Student: A tryptophan sits on a strand of this target, a GH36 C-terminal domain-containing protein from an unclassified Streptomyces. How does our minibinder meet it?

The target sequence is: MQHGHRYRLLAPGDGALTAVQYVDLGADRTVVLLWRLSASFGPAHPPLRLRGLDPGARYRDEDIAAECSAATLAGVGLTVPGLSEGDCASALVRLRRMV

The starting binder is: SPGETRVIFDPIERLRRSGSPARQLAGLNLLRLLRGSPSSIAAHRRIPDELRIYAAESDDPRVVDRARALLPESERELARRAA

This is the structural model for those sequences.
């Protein structure tokens, strides 16, 4: 059964934060899951550089209707606000390729 | 898609099975976020099932209480999307 690709976006030793990316085989959709298990003042992390995207495409966030180029998502990275708050902070980001 | 659903729920299930209350609370928070996100009907069907397993299998009262608190809205959201 065909699946997309899964990537771990943070190196081991980035504190308690885990970030996993899924991208489907056609790079049409990607989802990023993040969760932090540390206390409220967990360490900052770098922007999350997404992998496996269509390099010439733009992607739209399905939840907030924002868009960004694949080049920016891969080169600059994605920053998720609010992850420095709370003991069990989590985030889910879902992007779909635009034409 | 089946692949996307597996990628989302595999970590939620691993966090549940860890037995750690902090990891279980993180998994519940991911389920809460998924409930509020545009997701497939297949994903929404799994949310109440996972919440029931969290409530039934966790040894931590905070996890049990939080899972039970999330269930009614998750069931309403599933019903709304299935209509």

Tutor: That is the target's Trp35, and two binder helices lie against it and the neighbouring strands. All structures and binding effects here are computed, not measured.

Student: What's the binding verdict on L33V?

Tutor: Indifferent: no real change is predicted, so the starting design remains the current lead. The binder's Leu33, in helix 2, rests on target Ser90 and Ala91. The shorter valine only grazes Ser90 and Leu92, apparently at little cost.

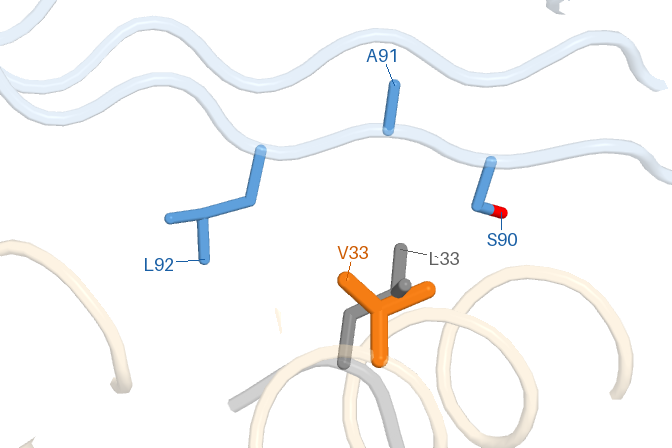
L33V beside target Ser90, Ala91 and Leu92, with the old side chain gray, the new one orange and target residues blue. The close-ups each come from a single predicted structure, whose polar contacts are dashed; only those that persist from model to model count as bonds in the text.

Student: Does S1E do anything to binding at all?

Tutor: Not really, it's predicted to be neutral, and we keep serine. At the binder's tip, Ser1 just brushes target Tyr22 and Arg29, and glutamate finds no lasting partner.

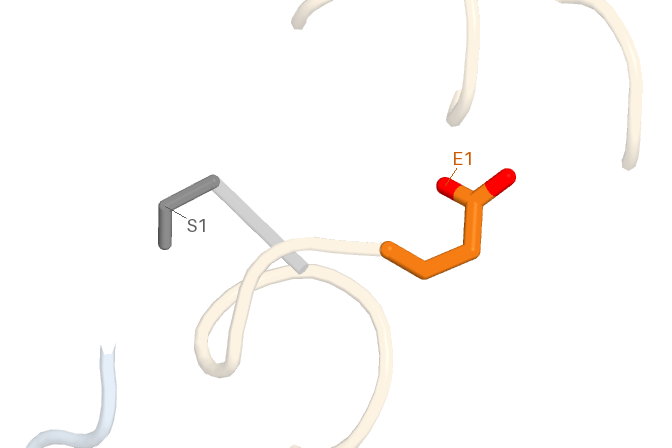
S1E, with the old binder laid onto the new pose and no target residue near enough to draw.

Student: Should P11T be considered a gain-of-binding variant?

Tutor: Yes, the predicted gain is large, and this candidate becomes the current lead. Pro11, in helix 1, touches target Trp35; threonine touches both Trp35 and the target's Leu33. Its methyl group suits that nonpolar surface, and restoring the backbone NH that proline lacks may steady the helix. The gain comes despite binder Glu4 losing its salt bridge to target Arg29.

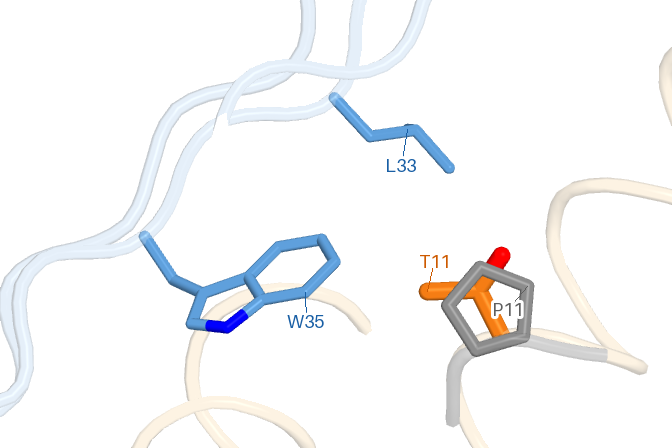
P11T with target Leu33 and Trp35.

Student: What's the verdict on L15V with L30V?

Tutor: Unfavorable: predicted binding is far weaker, and both are dropped. Leu15, in helix 1, lies against target Trp35, and Leu30, in helix 2, against Ser90. With the valines, the binder has no reliable placement. Shorter side chains may leave gaps, but neither substitution can be blamed individually.

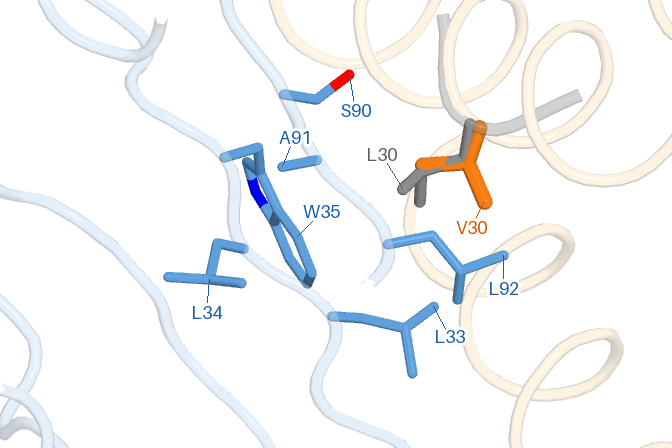
L30V with target Leu33, Leu34, Trp35, Ser90, Ala91 and Leu92.

Student: Does S37E do anything to binding?

Tutor: Yes, it weakens predicted binding, so serine stays. Ser37, in the loop after helix 2, hydrogen-bonds to target Asp63 and Arg94. Glutamate hardly reaches Arg94, and the backbone bond from binder Pro38 to that arginine disappears too. A longer, negative side chain probably fits poorly beside Asp63.

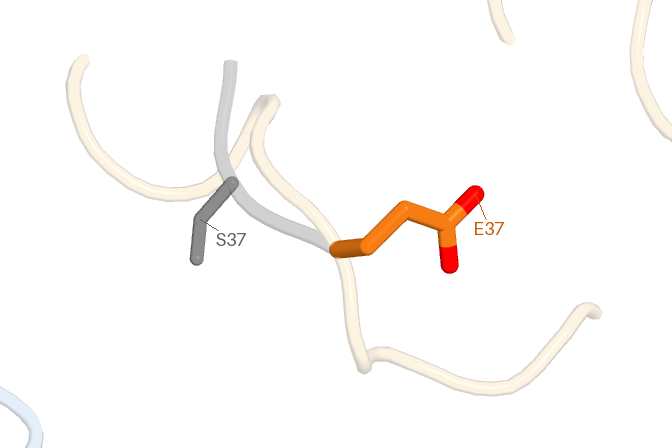
S37E, with the old binder laid onto the new pose and no target residue close enough to show.

Student: Is E4Q with L15D a gain-of-binding variant?

Tutor: No, the pair is predicted to lose heavily and is discarded. Glu4, in helix 1, lies against target Tyr22, Arg29 and Val31, while Leu15 covers Trp35. Afterwards, no trustworthy binding arrangement emerges. Putting aspartate's charge against an aromatic ring is a plausible cause, though this candidate doesn't separate the substitutions.

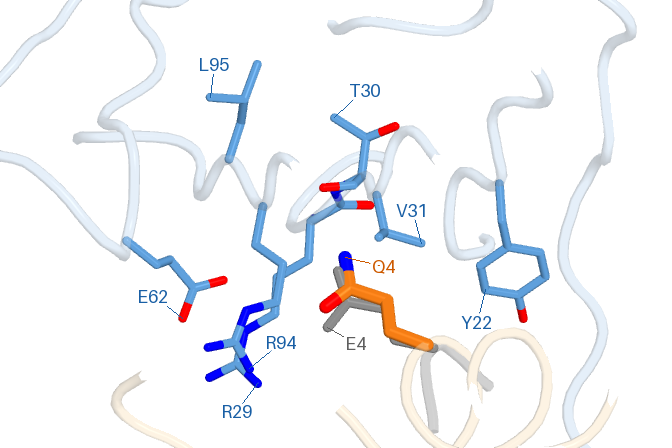
E4Q with target residues including Tyr22, Arg29, Val31 and Arg94.

Student: What's the binding verdict on L30Y?

Tutor: Unfavorable, with far weaker binding predicted, so leucine stays. Where Leu30 touches target Ser90, tyrosine also reaches Leu33, Trp35, Ala91 and Leu92, and hydrogen-bonds to the target backbone. But binder Ile8 loses target Leu33, and binder Ala26 loses Trp35. I infer that the ring crowds its neighbours off the surface.

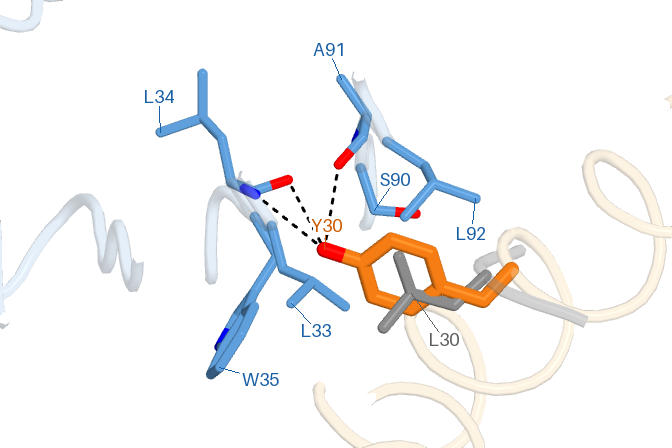
L30Y with target Leu33, Leu34, Trp35, Ser90, Ala91 and Leu92.

Student: Does L25M do anything at all?

Tutor: Not really, it's computed as neutral and isn't kept. Leu25, in helix 2, sits against target Cys88, and the similarly nonpolar methionine does likewise. Binder Ser37 loses its bond to target Arg94 without an evident penalty.

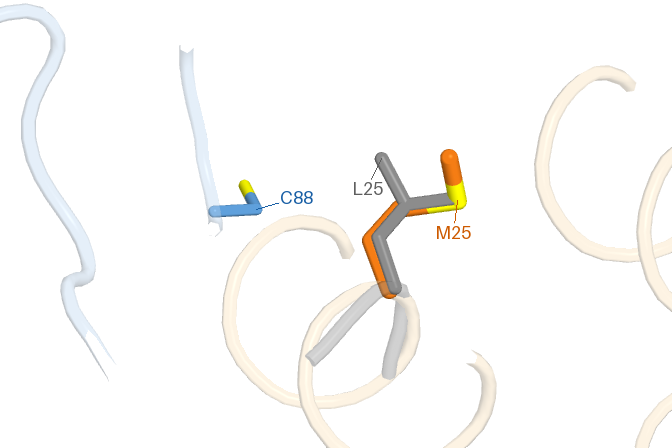
L25M beside target Cys88.

Student: Should L25W count as a gain of binding?

Tutor: No, predicted binding is about the same, and the current lead stands. Despite its size, tryptophan simply takes over leucine's contact with target Cys88, suggesting that the extra bulk points away from the interface.

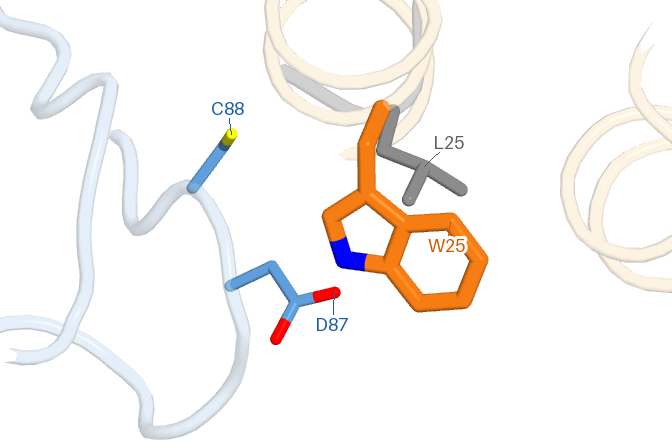
L25W beside target Asp87 and Cys88.

Student: What's the verdict on V7F?

Tutor: Favorable: stronger binding is predicted, making this the current lead. Val7, in helix 1, meets only target Tyr22. Phenylalanine spreads across the target's Arg6, Val20, Gln21, Tyr22, Val31 and Leu33. Its broad ring probably buries a largely nonpolar patch that valine leaves uncovered.

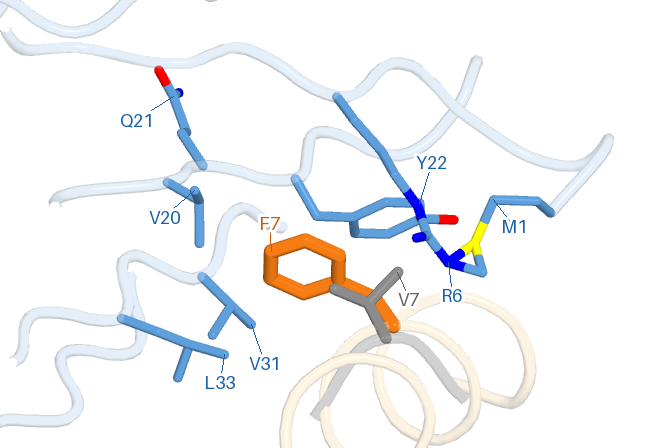
V7F with target residues including Arg6, Val20, Gln21, Tyr22, Val31 and Leu33.

Student: Do R23M and A26L together do anything to binding?

Tutor: Yes, they weaken it in the prediction, and neither is kept. Both are in helix 2. Methionine retains Arg23's contact with target Leu37. Ala26 touches target Trp35 and makes a backbone hydrogen bond to Ser90; leucine adds Leu37, Cys88 and Ala89 but loses that bond. Binder Ile8 also loses target Leu33. Crowding at position 26 is plausible, but losing arginine could matter too.

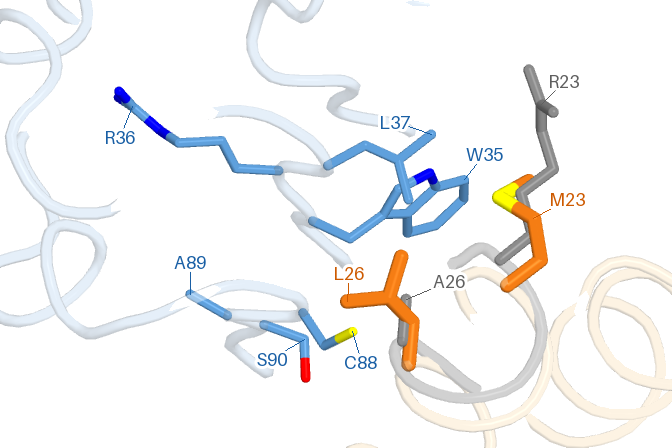
A26L and R23M with target residues including Trp35, Leu37, Cys88 and Ser90.

Student: Should E4A with P38S be considered a gain-of-binding variant?

Tutor: Yes, it gains predicted binding, and both substitutions enter the current lead. Alanine keeps only Tyr22 of Glu4's target contacts. In the loop, Pro38 offers a backbone bond to target Arg94, whereas serine bonds to Asp63, Arg94 and the backbone of Glu62, although binder Ser39 lets go of Arg94. Serine's hydroxyl and backbone NH suit this polar patch, but the credit belongs to the pair.

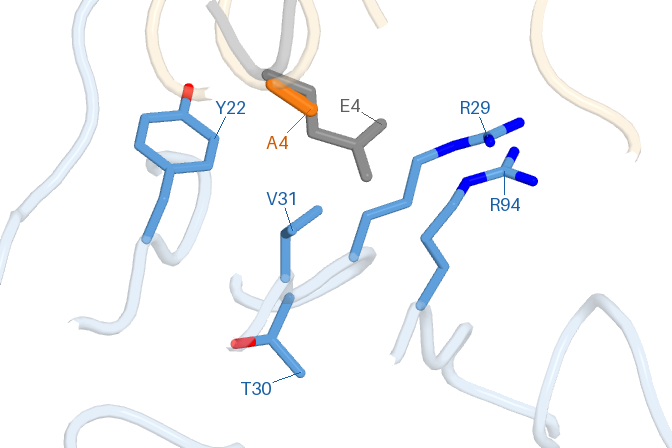
E4A with target residues including Tyr22, Arg29, Val31 and Arg94.

Student: What's the binding verdict on F7N?

Tutor: Unfavorable: predicted binding falls sharply, so phenylalanine stays. Of the ring's target contacts, asparagine retains only Tyr22, and binder Asp10 loses its salt bridge to the target's Arg6. A small polar amide seems a poor cover for this patch.

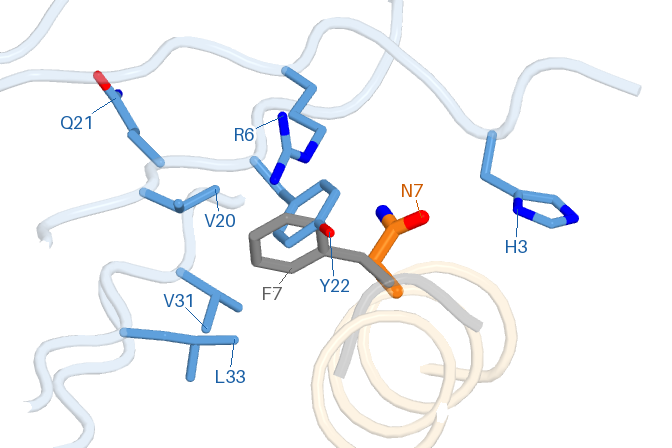
F7N with target residues including Arg6, Val20, Tyr22, Val31 and Leu33.

Student: Does L30W do anything to binding?

Tutor: Yes, it's predicted to weaken it greatly and is set aside. Leu30 now touches target Trp35 and Ser90. Tryptophan adds the target's Leu33 and Leu92, plus a bond to Ala91's backbone. Yet binder Ile8 loses target Leu33, as with tyrosine, and binder Phe7 loses Gln21. Again, a big ring seems to disturb how helix 1 sits.

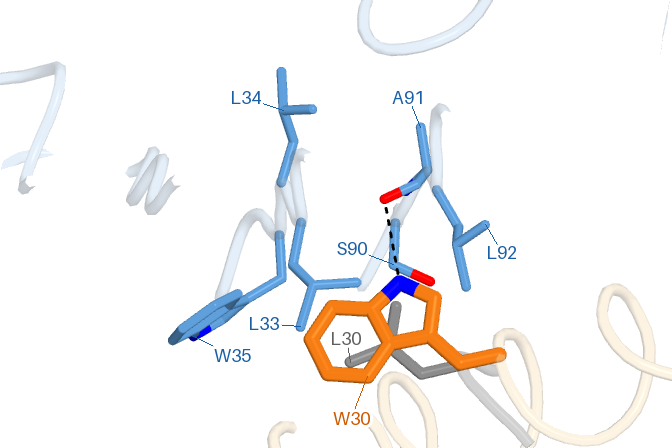
L30W with target Leu33, Leu34, Trp35, Ser90, Ala91 and Leu92.

Student: Is A4Q a gain-of-binding variant?

Tutor: No, predicted binding is neutral, so alanine remains. Glutamine keeps alanine's contact with target Tyr22 and adds Val31. That tolerance points toward L15D as the trouble in the earlier pair with E4Q, although the surrounding sequence has changed.

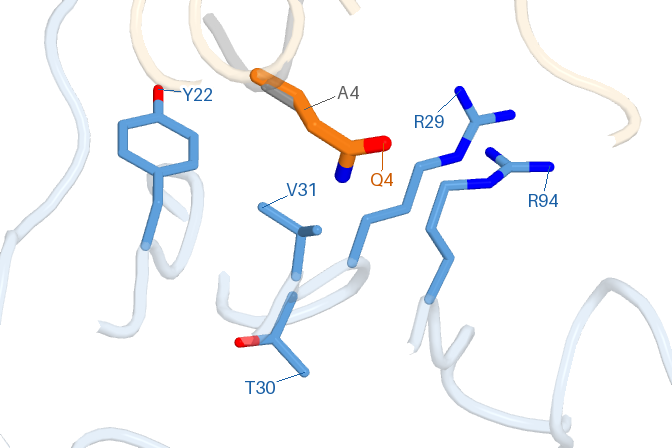
A4Q with target residues including Tyr22, Arg29, Val31 and Arg94.

Student: What's the verdict on F7V?

Tutor: Unfavorable, with a large predicted loss, and the current lead holds. Valine touches the target's Arg6 and Tyr22 but gives up Val20, Gln21, Val31 and Leu33. Being nonpolar is apparently not enough here; the side chain also needs reach.

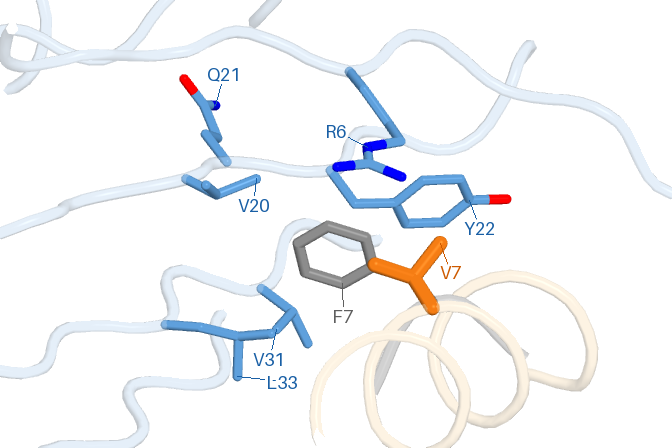
F7V with target Arg6, Val20, Gln21, Tyr22, Val31 and Leu33.

Student: Does L25M do anything in this newer background?

Tutor: Not really, it's again predicted to be neutral, and leucine stays. Methionine simply preserves the contact with target Cys88.

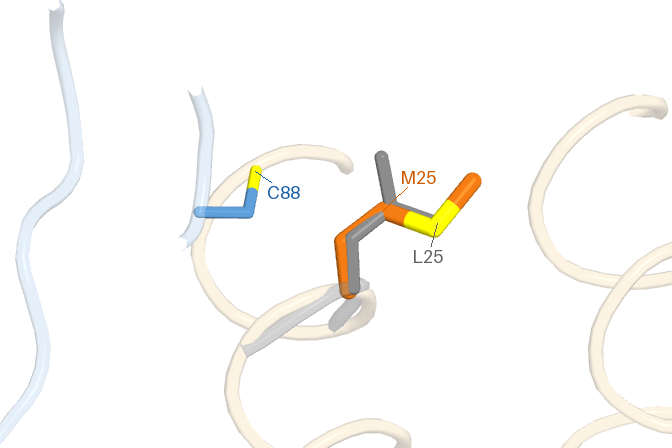
L25M next to target Cys88.

Student: Which design is best overall?

Tutor: The one carrying E4A, V7F, P11T and P38S. It is predicted to bind far better than the start, with a confidently modelled interface.

Its sequence is: SPGATRFIFDTIERLRRSGSPARQLAGLNLLRLLRGSSSSIAAHRRIPDELRIYAAESDDPRVVDRARALLPESERELARRAA

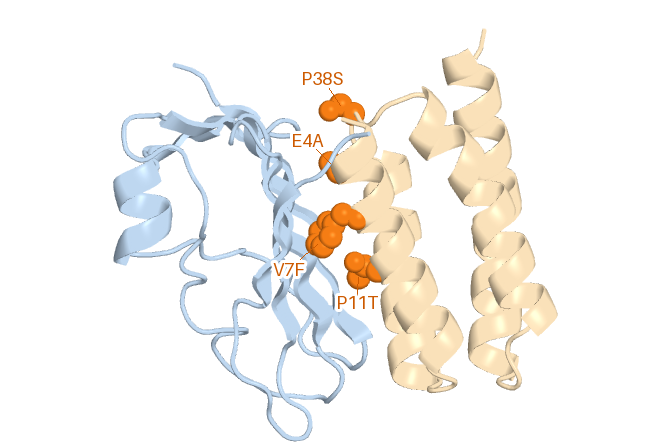
The final complex, with the target pale blue, the binder pale orange and side chains that differ from the start as orange spheres.

Student: So what does this target want from a binder?

Tutor: The predictions favor close nonpolar cover of its strands. On helix 1, that means a broad aromatic ring at position 7, over target Val20, Tyr22, Val31 and Leu33, and threonine rather than proline at 11, beside Trp35. Binder Ile8 accompanies them, while Leu15, Ala26 and Leu30 surround Trp35. In the loop, they favor small hydrogen-bonding side chains near target Asp63 and Arg94: serine at 37 and, on paired evidence, at 38. Binder positions 1, 4, 25 and 33 tolerate some variation.

They disfavor small side chains at 7, large rings at 30 and glutamate at 37. Shortening both Leu15 and Leu30, charging position 15 or enlarging Ala26 also looks risky, though those changes appear only in pairs. Extra contacts seem to help only when the neighbouring residues stay well seated.